# Editing a nanobody against a Bacteroidota cystatin domain-containing protein

The target, a cystatin domain-containing protein from Bacteroidota (possibly one domain of it): METQELVVGGWTKYHTLTPEDQKVFNEAMQGLVGVNYKPQEVSTQLVNGTNYRFKCLASLPGGSQVVWEAIVEIYAPINGNPHIVSIHRI

The starting nanobody, numbered sequentially along its chain: QVQLQESGGGLVQPGGSLRLSCAASGRTFGIIEYSWFRQAPGKEREFVATALVRSGDTFYADSVQGRFTVSRDNAKNTVYLQMNSLKPEDTAVYYCAIGLPSPSSPPEPYWGQGTQVTVSS

Predicted structure:
């Protein structure tokens, strides 16, 4: 159970995405067209809902070879749609 | 729920400059990114530039790097595209788009109606 491997602040260690993690990411990110984000790993925190930190590879549309790393933070409430909290380059 | 209004297009000679604006109104709280795309007749819409609101990072297509600059006025929910050293191949309809924290249903980006830029001798 992921709650047994907590890190500071009640976050899990980074792990590969489950199907639910991927669904949350896809739902939150569908409206963005600028930078492309491919999640590699995720850390989660149970609250009233779930906070997510996705470690992503980022790139530009149109076949650019420029790639960098970014953290995408998403909150998924118990009732309602997941939404982006922040995106930052690491 | 969100309206985007592009402006600033027009006819300009090669080597000239234009500044495009895109003002967002309506339910615009928490905009994540502003993007510019363009579409020339008979071609697919292509990426021009993106600005991330929180970090301030900007990204440009190779074809415009060094000639175009994105800037923002967050208090006005407005993004600008400064286009310098314009070339005939920059001729297109320019669209802005915004990314919101929670997409609409069905999920899709909000787009403006476009502004025509024509670069010719």
């Amino acid at each position: 159970m992921e709650t047994q491997e907590l890190v500071v602040g009640g976050w899990t260690k980074y792990h590969t995405l489950t199907p639910e993690d991927q669904k949350v990411f896809n739902e939150a990110m569908q409206g963005l067209v600028g930078v492309n984000y491919k999640p590699q790993e995720v850390s989660t925190q149970l609250v009233n809902g779930t906070n997510y930190r996705f470690k992503c590879l980022a790139s530009l549309p149109g076949g650019s070879q420029v790639v960098w790393e970014a953290i995408v933070e998403i909150y998924a409430p118990i009732n309602g749609n997941p939404h982006i909290v922040s995106i930052h380059r690491i | 729920q969100v309206q985007l209004q592009e402006s600033g297009g027009g006819l300009v000679q090669p080597g000239g400059s234009l500044r495009l604006s895109c003002a967002a109104s309506g339910r615009t709280f928490g905009i994540i990114e502003y993007s510019w795309f363009r579409q020339a007749p008979g071609k697919e819409r292509e990426f021009v530039a993106t600005a991330l609101v929180r970090s301030g990072d900007t990204f440009y297509a190779d074809s415009v790097q060094g000639r175009f600059t994105v800037s923002r006025d967050n208090a006005k929910n407005t993004v600008y595209l400064q286009m310098n050293s314009l070339k005939p191949e920059d001729t297109a309809v320019y669209y802005c788009a915004i990314g919101l924290p929670s997409p609409s249903s069905p999920p899709e980006p909000y787009w403006g109606q476009g502004t025509q830029v024509t670069v010719s001798s």

All structures and binding changes here were predicted by computation, and none was confirmed by measurement.

Step 1. With Ser55Lys/Pro107Asn, the predicted binding outlook was strongly negative, and the starting design remained the baseline. Ser55, in CDR2, had made no lasting contact, and Pro107, in CDR3, had only grazed the target's Gln30. The edited nanobody could not be placed reliably on the target, and those sparse contacts did not explain why.

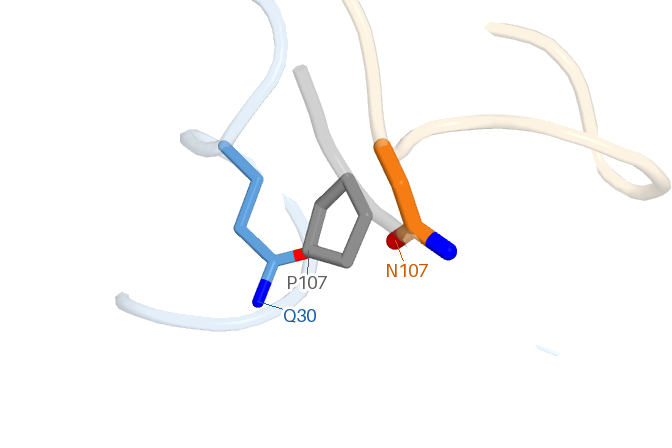
Pro107Asn near the target's Gln30, with the old side chain in gray, the new one in orange and target residues in blue. Dashes in these pictures mark polar contacts in a single prediction; the description keeps to bonds found in a majority of the models.

Step 2. For modelled binding, Pro109Ala was detrimental, and it was dropped. The CDR3 proline had rested against the target's Val33, whereas alanine made no consistent contact. The ring probably offered both a nonpolar surface for the valine and some stiffness for the loop.

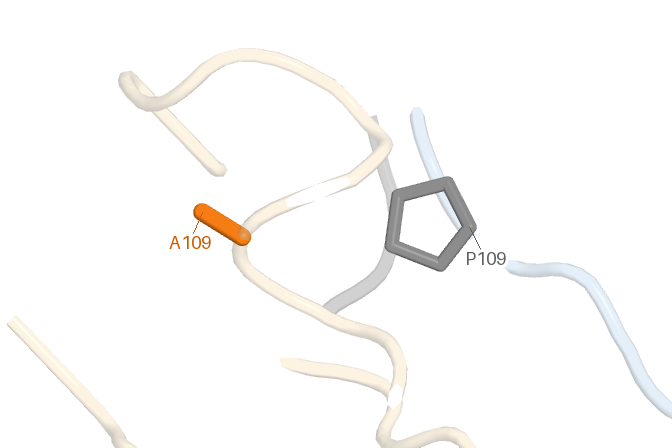
Pro109Ala, with the old binder laid onto the new pose and no target residue close enough to draw.

Step 3. Phe59Leu/Glu108Val was expected to weaken binding greatly and was discarded. Phe59, in CDR2, had nestled against the target's Val35, Leu60 and Trp68, while Glu108, in CDR3, only brushed Gly31. No dependable pose emerged. Leucine may have been too small for that hydrophobic patch, though the paired edits could not be judged separately.

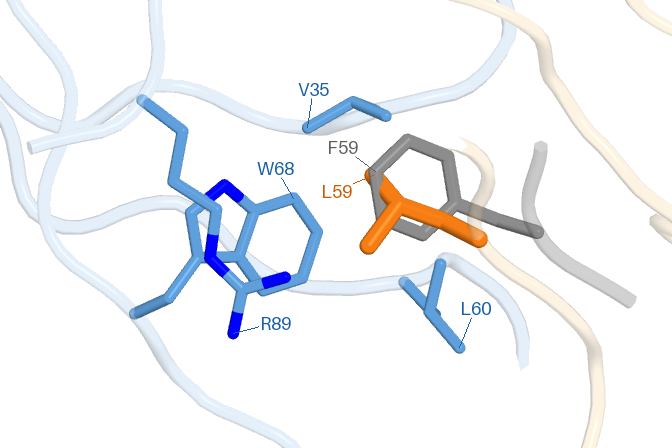
Phe59Leu beside the target's Val35, Leu60, Trp68 and Arg89.

Step 4. Gly99Tyr/Pro103Tyr, both in CDR3, strengthened predicted binding and became the baseline. Gly99 had hardly reached the target's Gly31. Tyr99 lay against Gly31, Leu32 and Ile84 and hydrogen-bonded to the backbones of Ala28 and Ile84, a setting suited to a nonpolar ring with a polar tip. Position 103 traded contact with the target's Ala28 for packing against His83 and backbone hydrogen bonding with Asn81.

Elsewhere, the binder's Ile32, Phe47 and Leu52 gained contact with the target's Val85, Gly34 and Ile87, respectively. Its Glu33 lost hydrogen bonds to the target's Val33 and Gly34 backbone, and its Phe59 left Leu60. Either tyrosine, or both, could have driven the improvement.

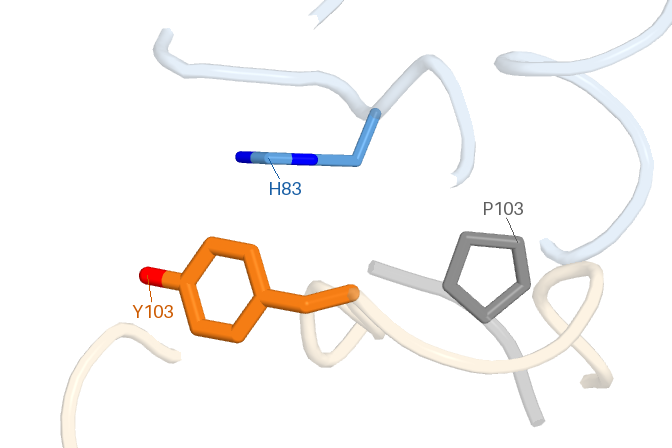
Pro103Tyr beside the target's His83, with the old binder laid onto the new pose.

Step 5. Glu33Phe was a large predicted regression from the baseline and was rejected. The CDR1 glutamate had leaned on the target's Leu32, and with phenylalanine the model found no trustworthy arrangement. A hydrophobic neighbor evidently did not guarantee room for a rigid ring, and losing the charge may also have mattered.

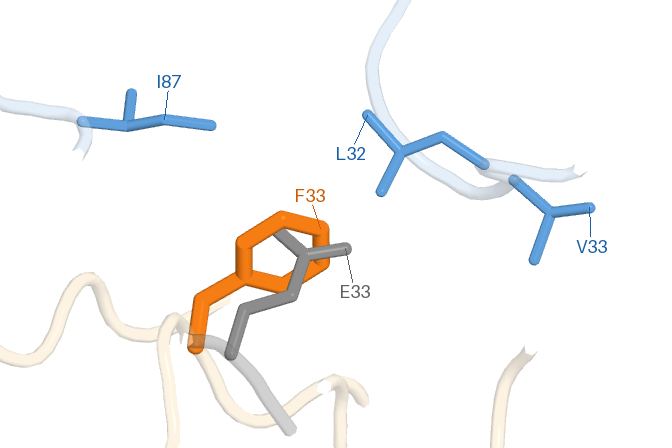
Glu33Phe near the target's Leu32, Val33 and Ile87.

Step 6. The computed outlook for Tyr99Gly/Ser105Thr was negative, so the baseline stood. Glycine gave up the tyrosine's hydrogen bonds and only skimmed the target's Gly31 and Leu32, while Thr105 kept serine's backbone hydrogen bond to Asn81. Several shifts from step 4 reversed, including the return of the binder's Glu33 hydrogen bonds, but that did not compensate. The missing tyrosine seemed the likelier cause.

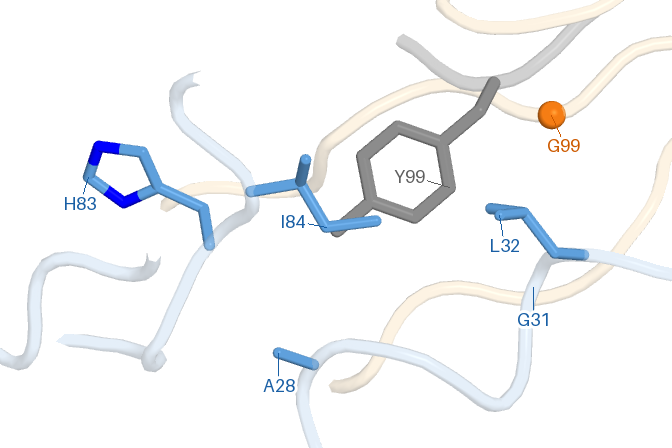
Tyr99Gly among the target's Ala28, Gly31, Leu32, His83 and Ile84.

Step 7. For predicted binding, Tyr99Leu/Glu108Gln was severely detrimental, and it was set aside. The complex could no longer be modelled with confidence. Leucine kept hydrophobic character but lacked the reach and hydroxyl with which tyrosine linked the target's Ala28 and Ile84. Glu108 had merely grazed Gly31, although its replacement could have contributed.

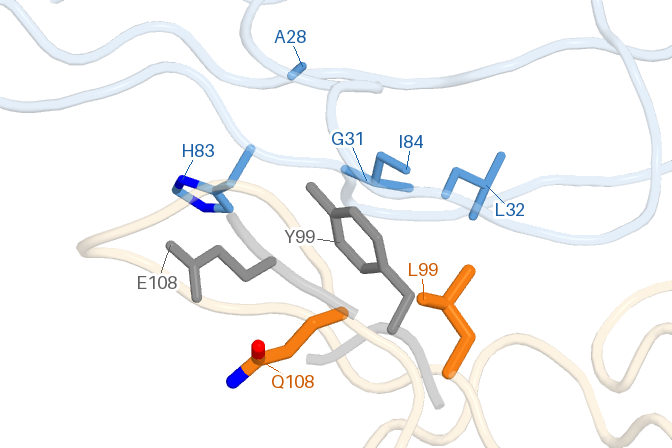
Tyr99Leu/Glu108Gln, shown with the target's Ala28, Gly31, Leu32, His83 and Ile84.

Step 8. Arg54Ser/Tyr99Leu was expected to weaken binding sharply and was not kept. Arg54, in CDR2, had lain against the target's Ser86, and the edited design had no reliable pose. Leucine at 99 had now fared badly with different partners, which cast suspicion on it and left the arginine's own importance unresolved.

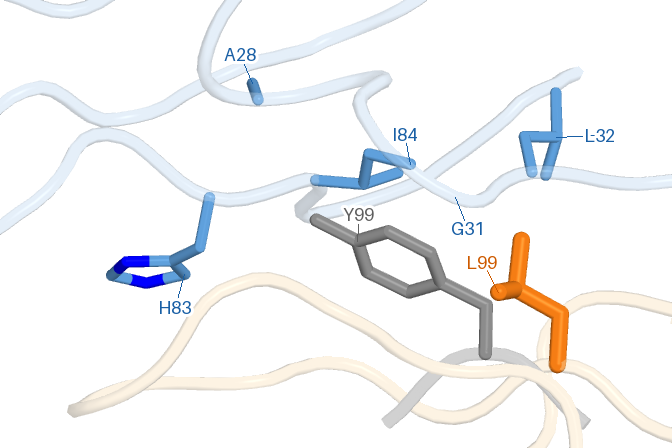
Tyr99Leu among the target's Ala28, Gly31, Leu32, His83 and Ile84.

Step 9. Leu52Ile/Tyr99Met greatly weakened modelled binding, leaving the baseline unchanged. Again no placement was convincing. Methionine is long and flexible, but it could supply neither the flat ring nor the hydroxyl of Tyr99. In CDR2, Leu52 had touched the target's Ile87, and isoleucine's branching nearer the backbone might have disturbed that fit too.

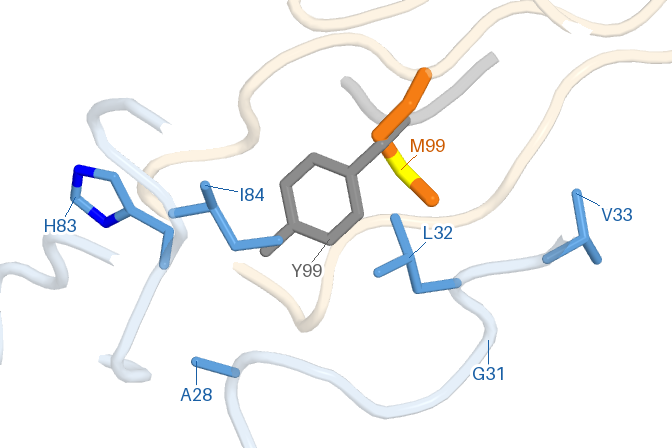
Tyr99Met among the target's Ala28, Gly31, Leu32, Val33, His83 and Ile84.

Step 10. Tyr99Ser marked a steep predicted fall from the baseline and was discarded. Serine made only glancing contact with the target's Gly31, Leu32 and Val33. The binder's Ile32 also lost Val85, and its Tyr103 lost a backbone hydrogen bond to Asn81. This lone edit showed that Tyr99 mattered in the model, and suggested that a hydroxyl needed the ring to carry it to the target backbone. The contacts did not clearly explain why serine fared worse than the glycine variant.

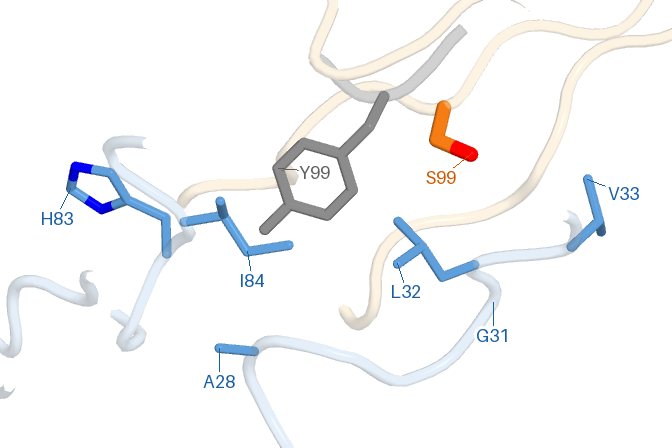
Tyr99Ser among the target's Ala28, Gly31, Leu32, Val33, His83 and Ile84.

Step 11. Ile32Leu/Thr50Leu had a very poor predicted binding outlook and was dropped. Ile32, in CDR1, had sat against the target's strand residues Ile84 and Val85, while Thr50, in CDR2, just reached Val35. With the leucines, the pose became uncertain. A changed shape at 32 or added bulk at 50 could have been responsible.

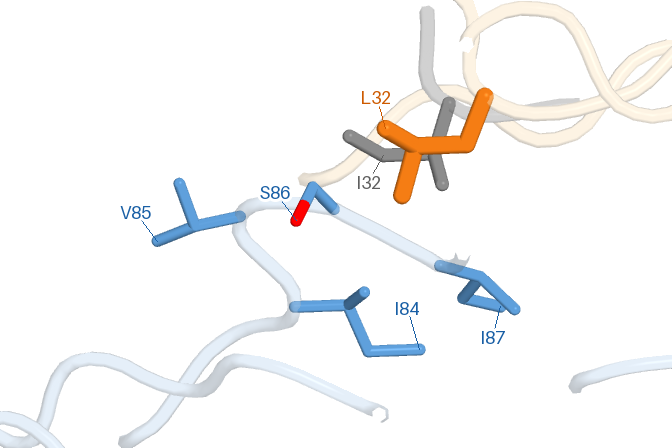
Ile32Leu beside the target's Ile84, Val85, Ser86 and Ile87.

Step 12. For computed binding, Asp57Glu was about neutral, so the baseline kept aspartate. Both acids at this CDR2 position hydrogen-bonded to the backbone of the target's Arg89. The longer glutamate also rested against that residue, with no evident benefit.

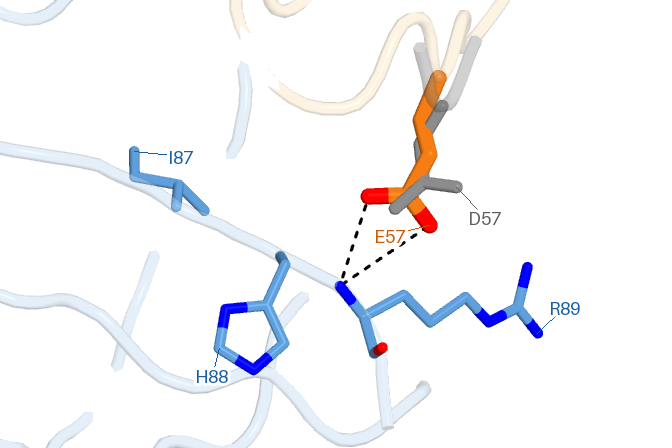
Asp57Glu near the target's Ile87, His88 and Arg89.

Step 13. Ile98Ala/Tyr99Ala was expected to weaken binding substantially and was rejected. At the base of CDR3, Ile98 had only brushed the target's Gly31, whereas Tyr99 had bridged Ala28 and Ile84. The alanines yielded no credible pose, consistent with the other tyrosine replacements, though the share due to position 98 was unclear.

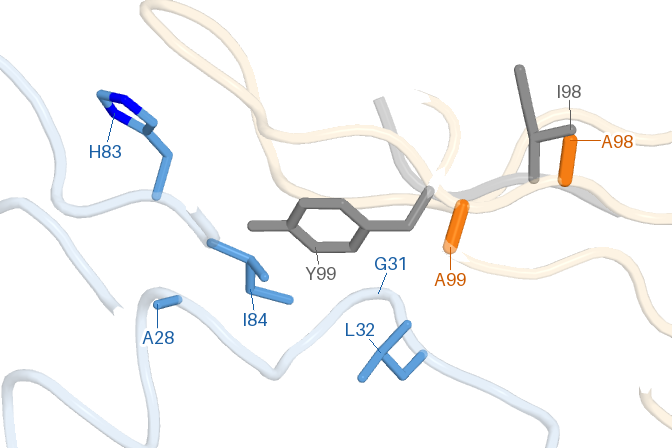
Ile98Ala/Tyr99Ala, shown with the target's Ala28, Gly31, Leu32, His83 and Ile84.

Step 14. Pro107Asn strengthened predicted binding and joined the tyrosines in the new baseline. Proline had rested against the target's Ala28. Asparagine hydrogen-bonded to the backbones of Glu27 and Pro82, and its own backbone bonded to Gln30. Proline has neither a side-chain amide nor a backbone NH, which plausibly explained the gain. The same edit had appeared in step 1, so that loss may have reflected Ser55Lys or the earlier CDR3, which lacked the tyrosines.

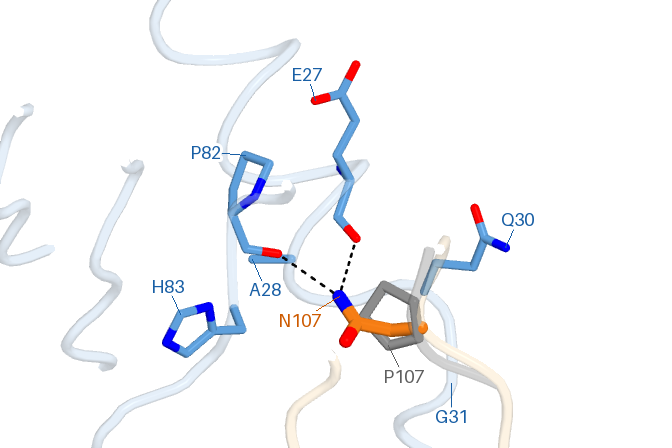
Pro107Asn among the target's Glu27, Ala28, Gln30, Gly31, Pro82 and His83.

Step 15. Ser104Asn/Ser105Gly brought essentially no predicted change from the baseline and was not adopted. In CDR3, position 104 still only grazed the target's Asn81, and position 105 kept its backbone hydrogen bond to it, a bond that needs no side chain. The binder's Ser55 gained a hydrogen bond to the target's Ile87 backbone, without apparent effect.

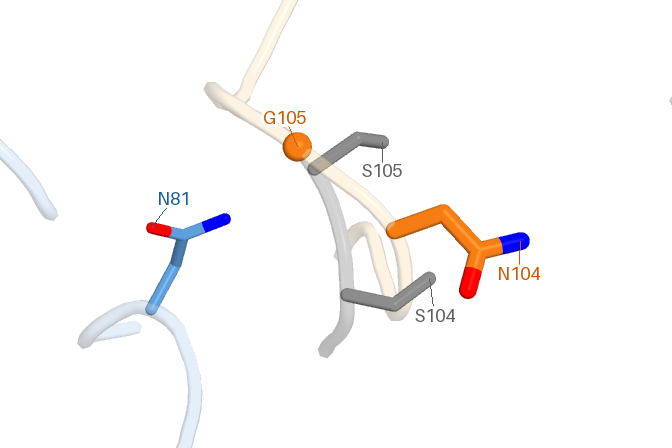
Ser104Asn/Ser105Gly beside the target's Asn81.

Step 16. The modelled outlook for Ile98Ala was negative, and the baseline held. Alanine lost only a faint contact with the target's Gly31, but other CDR3 hydrogen bonds disappeared: Tyr99 to the target's Ile84, Ser105 to Asn81 and Asn107 to Glu27. New contacts from the binder's Tyr99 to Gln30 and its Ile32 to Ile87 did not make up for this. Ile98 probably helped hold the loop in position.

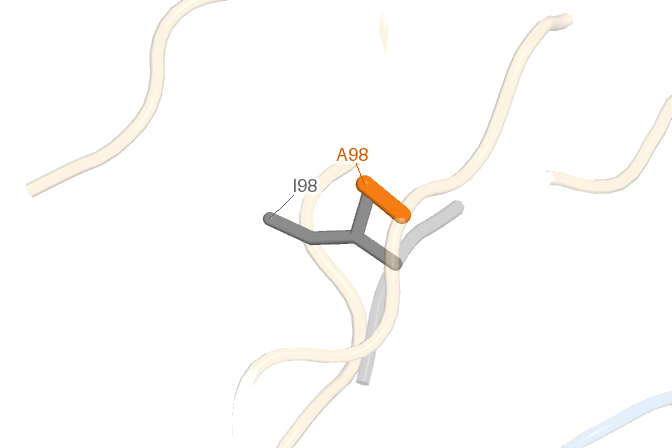
Ile98Ala, with no target residue close enough to draw.

The best design came from step 14 and carried Gly99Tyr/Pro103Tyr/Pro107Asn. Its predicted binding was far better than that of the starting nanobody, with moderate confidence in the modelled interface.

The final sequence: QVQLQESGGGLVQPGGSLRLSCAASGRTFGIIEYSWFRQAPGKEREFVATALVRSGDTFYADSVQGRFTVSRDNAKNTVYLQMNSLKPEDTAVYYCAIYLPSYSSPNEPYWGQGTQVTVSS

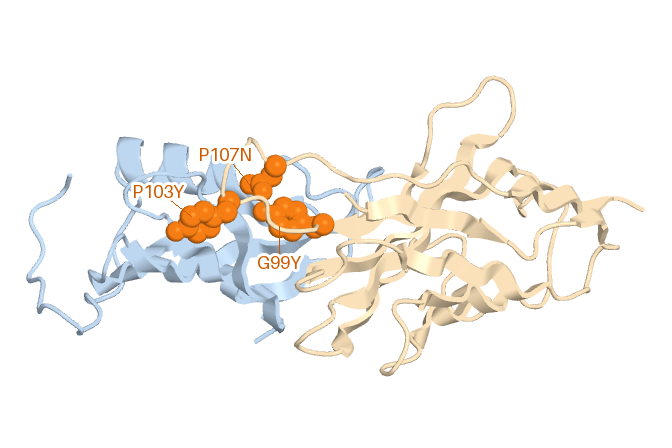
The final complex, with the target in pale blue, the binder in pale orange and side chains that differ from the start as orange spheres.

Against this target, the predictions favored a CDR3 that combined nonpolar packing with hydrogen bonds to the target's backbone. The clearest preference was tyrosine at binder position 99, covering the target's Gly31 and Leu32 and linking Ala28 to Ile84. Asparagine at 107 added polar links to Glu27, Gln30 and Pro82, proline at 109 met Val33, and isoleucine at 98 seemed to brace the loop. Tyr103 lay against the target's His83, though its separate value was untested.

Around that loop, the favored design kept the binder's Ile32 against the target's Ile84 and Val85, Leu52 against Ile87, and Phe59 against Val35 and Trp68, although those positions were only edited alongside others. Its unedited framework residues Phe37, Phe47 and Trp111 covered the target's Val33, Gly34, Leu60 and Pro61. Either acid suited binder position 57, and 104 and 105 tolerated the small changes tried together. The predictions argued against small or non-aromatic replacements for Tyr99, alanine at 98 or 109, and phenylalanine in place of the binder's Glu33.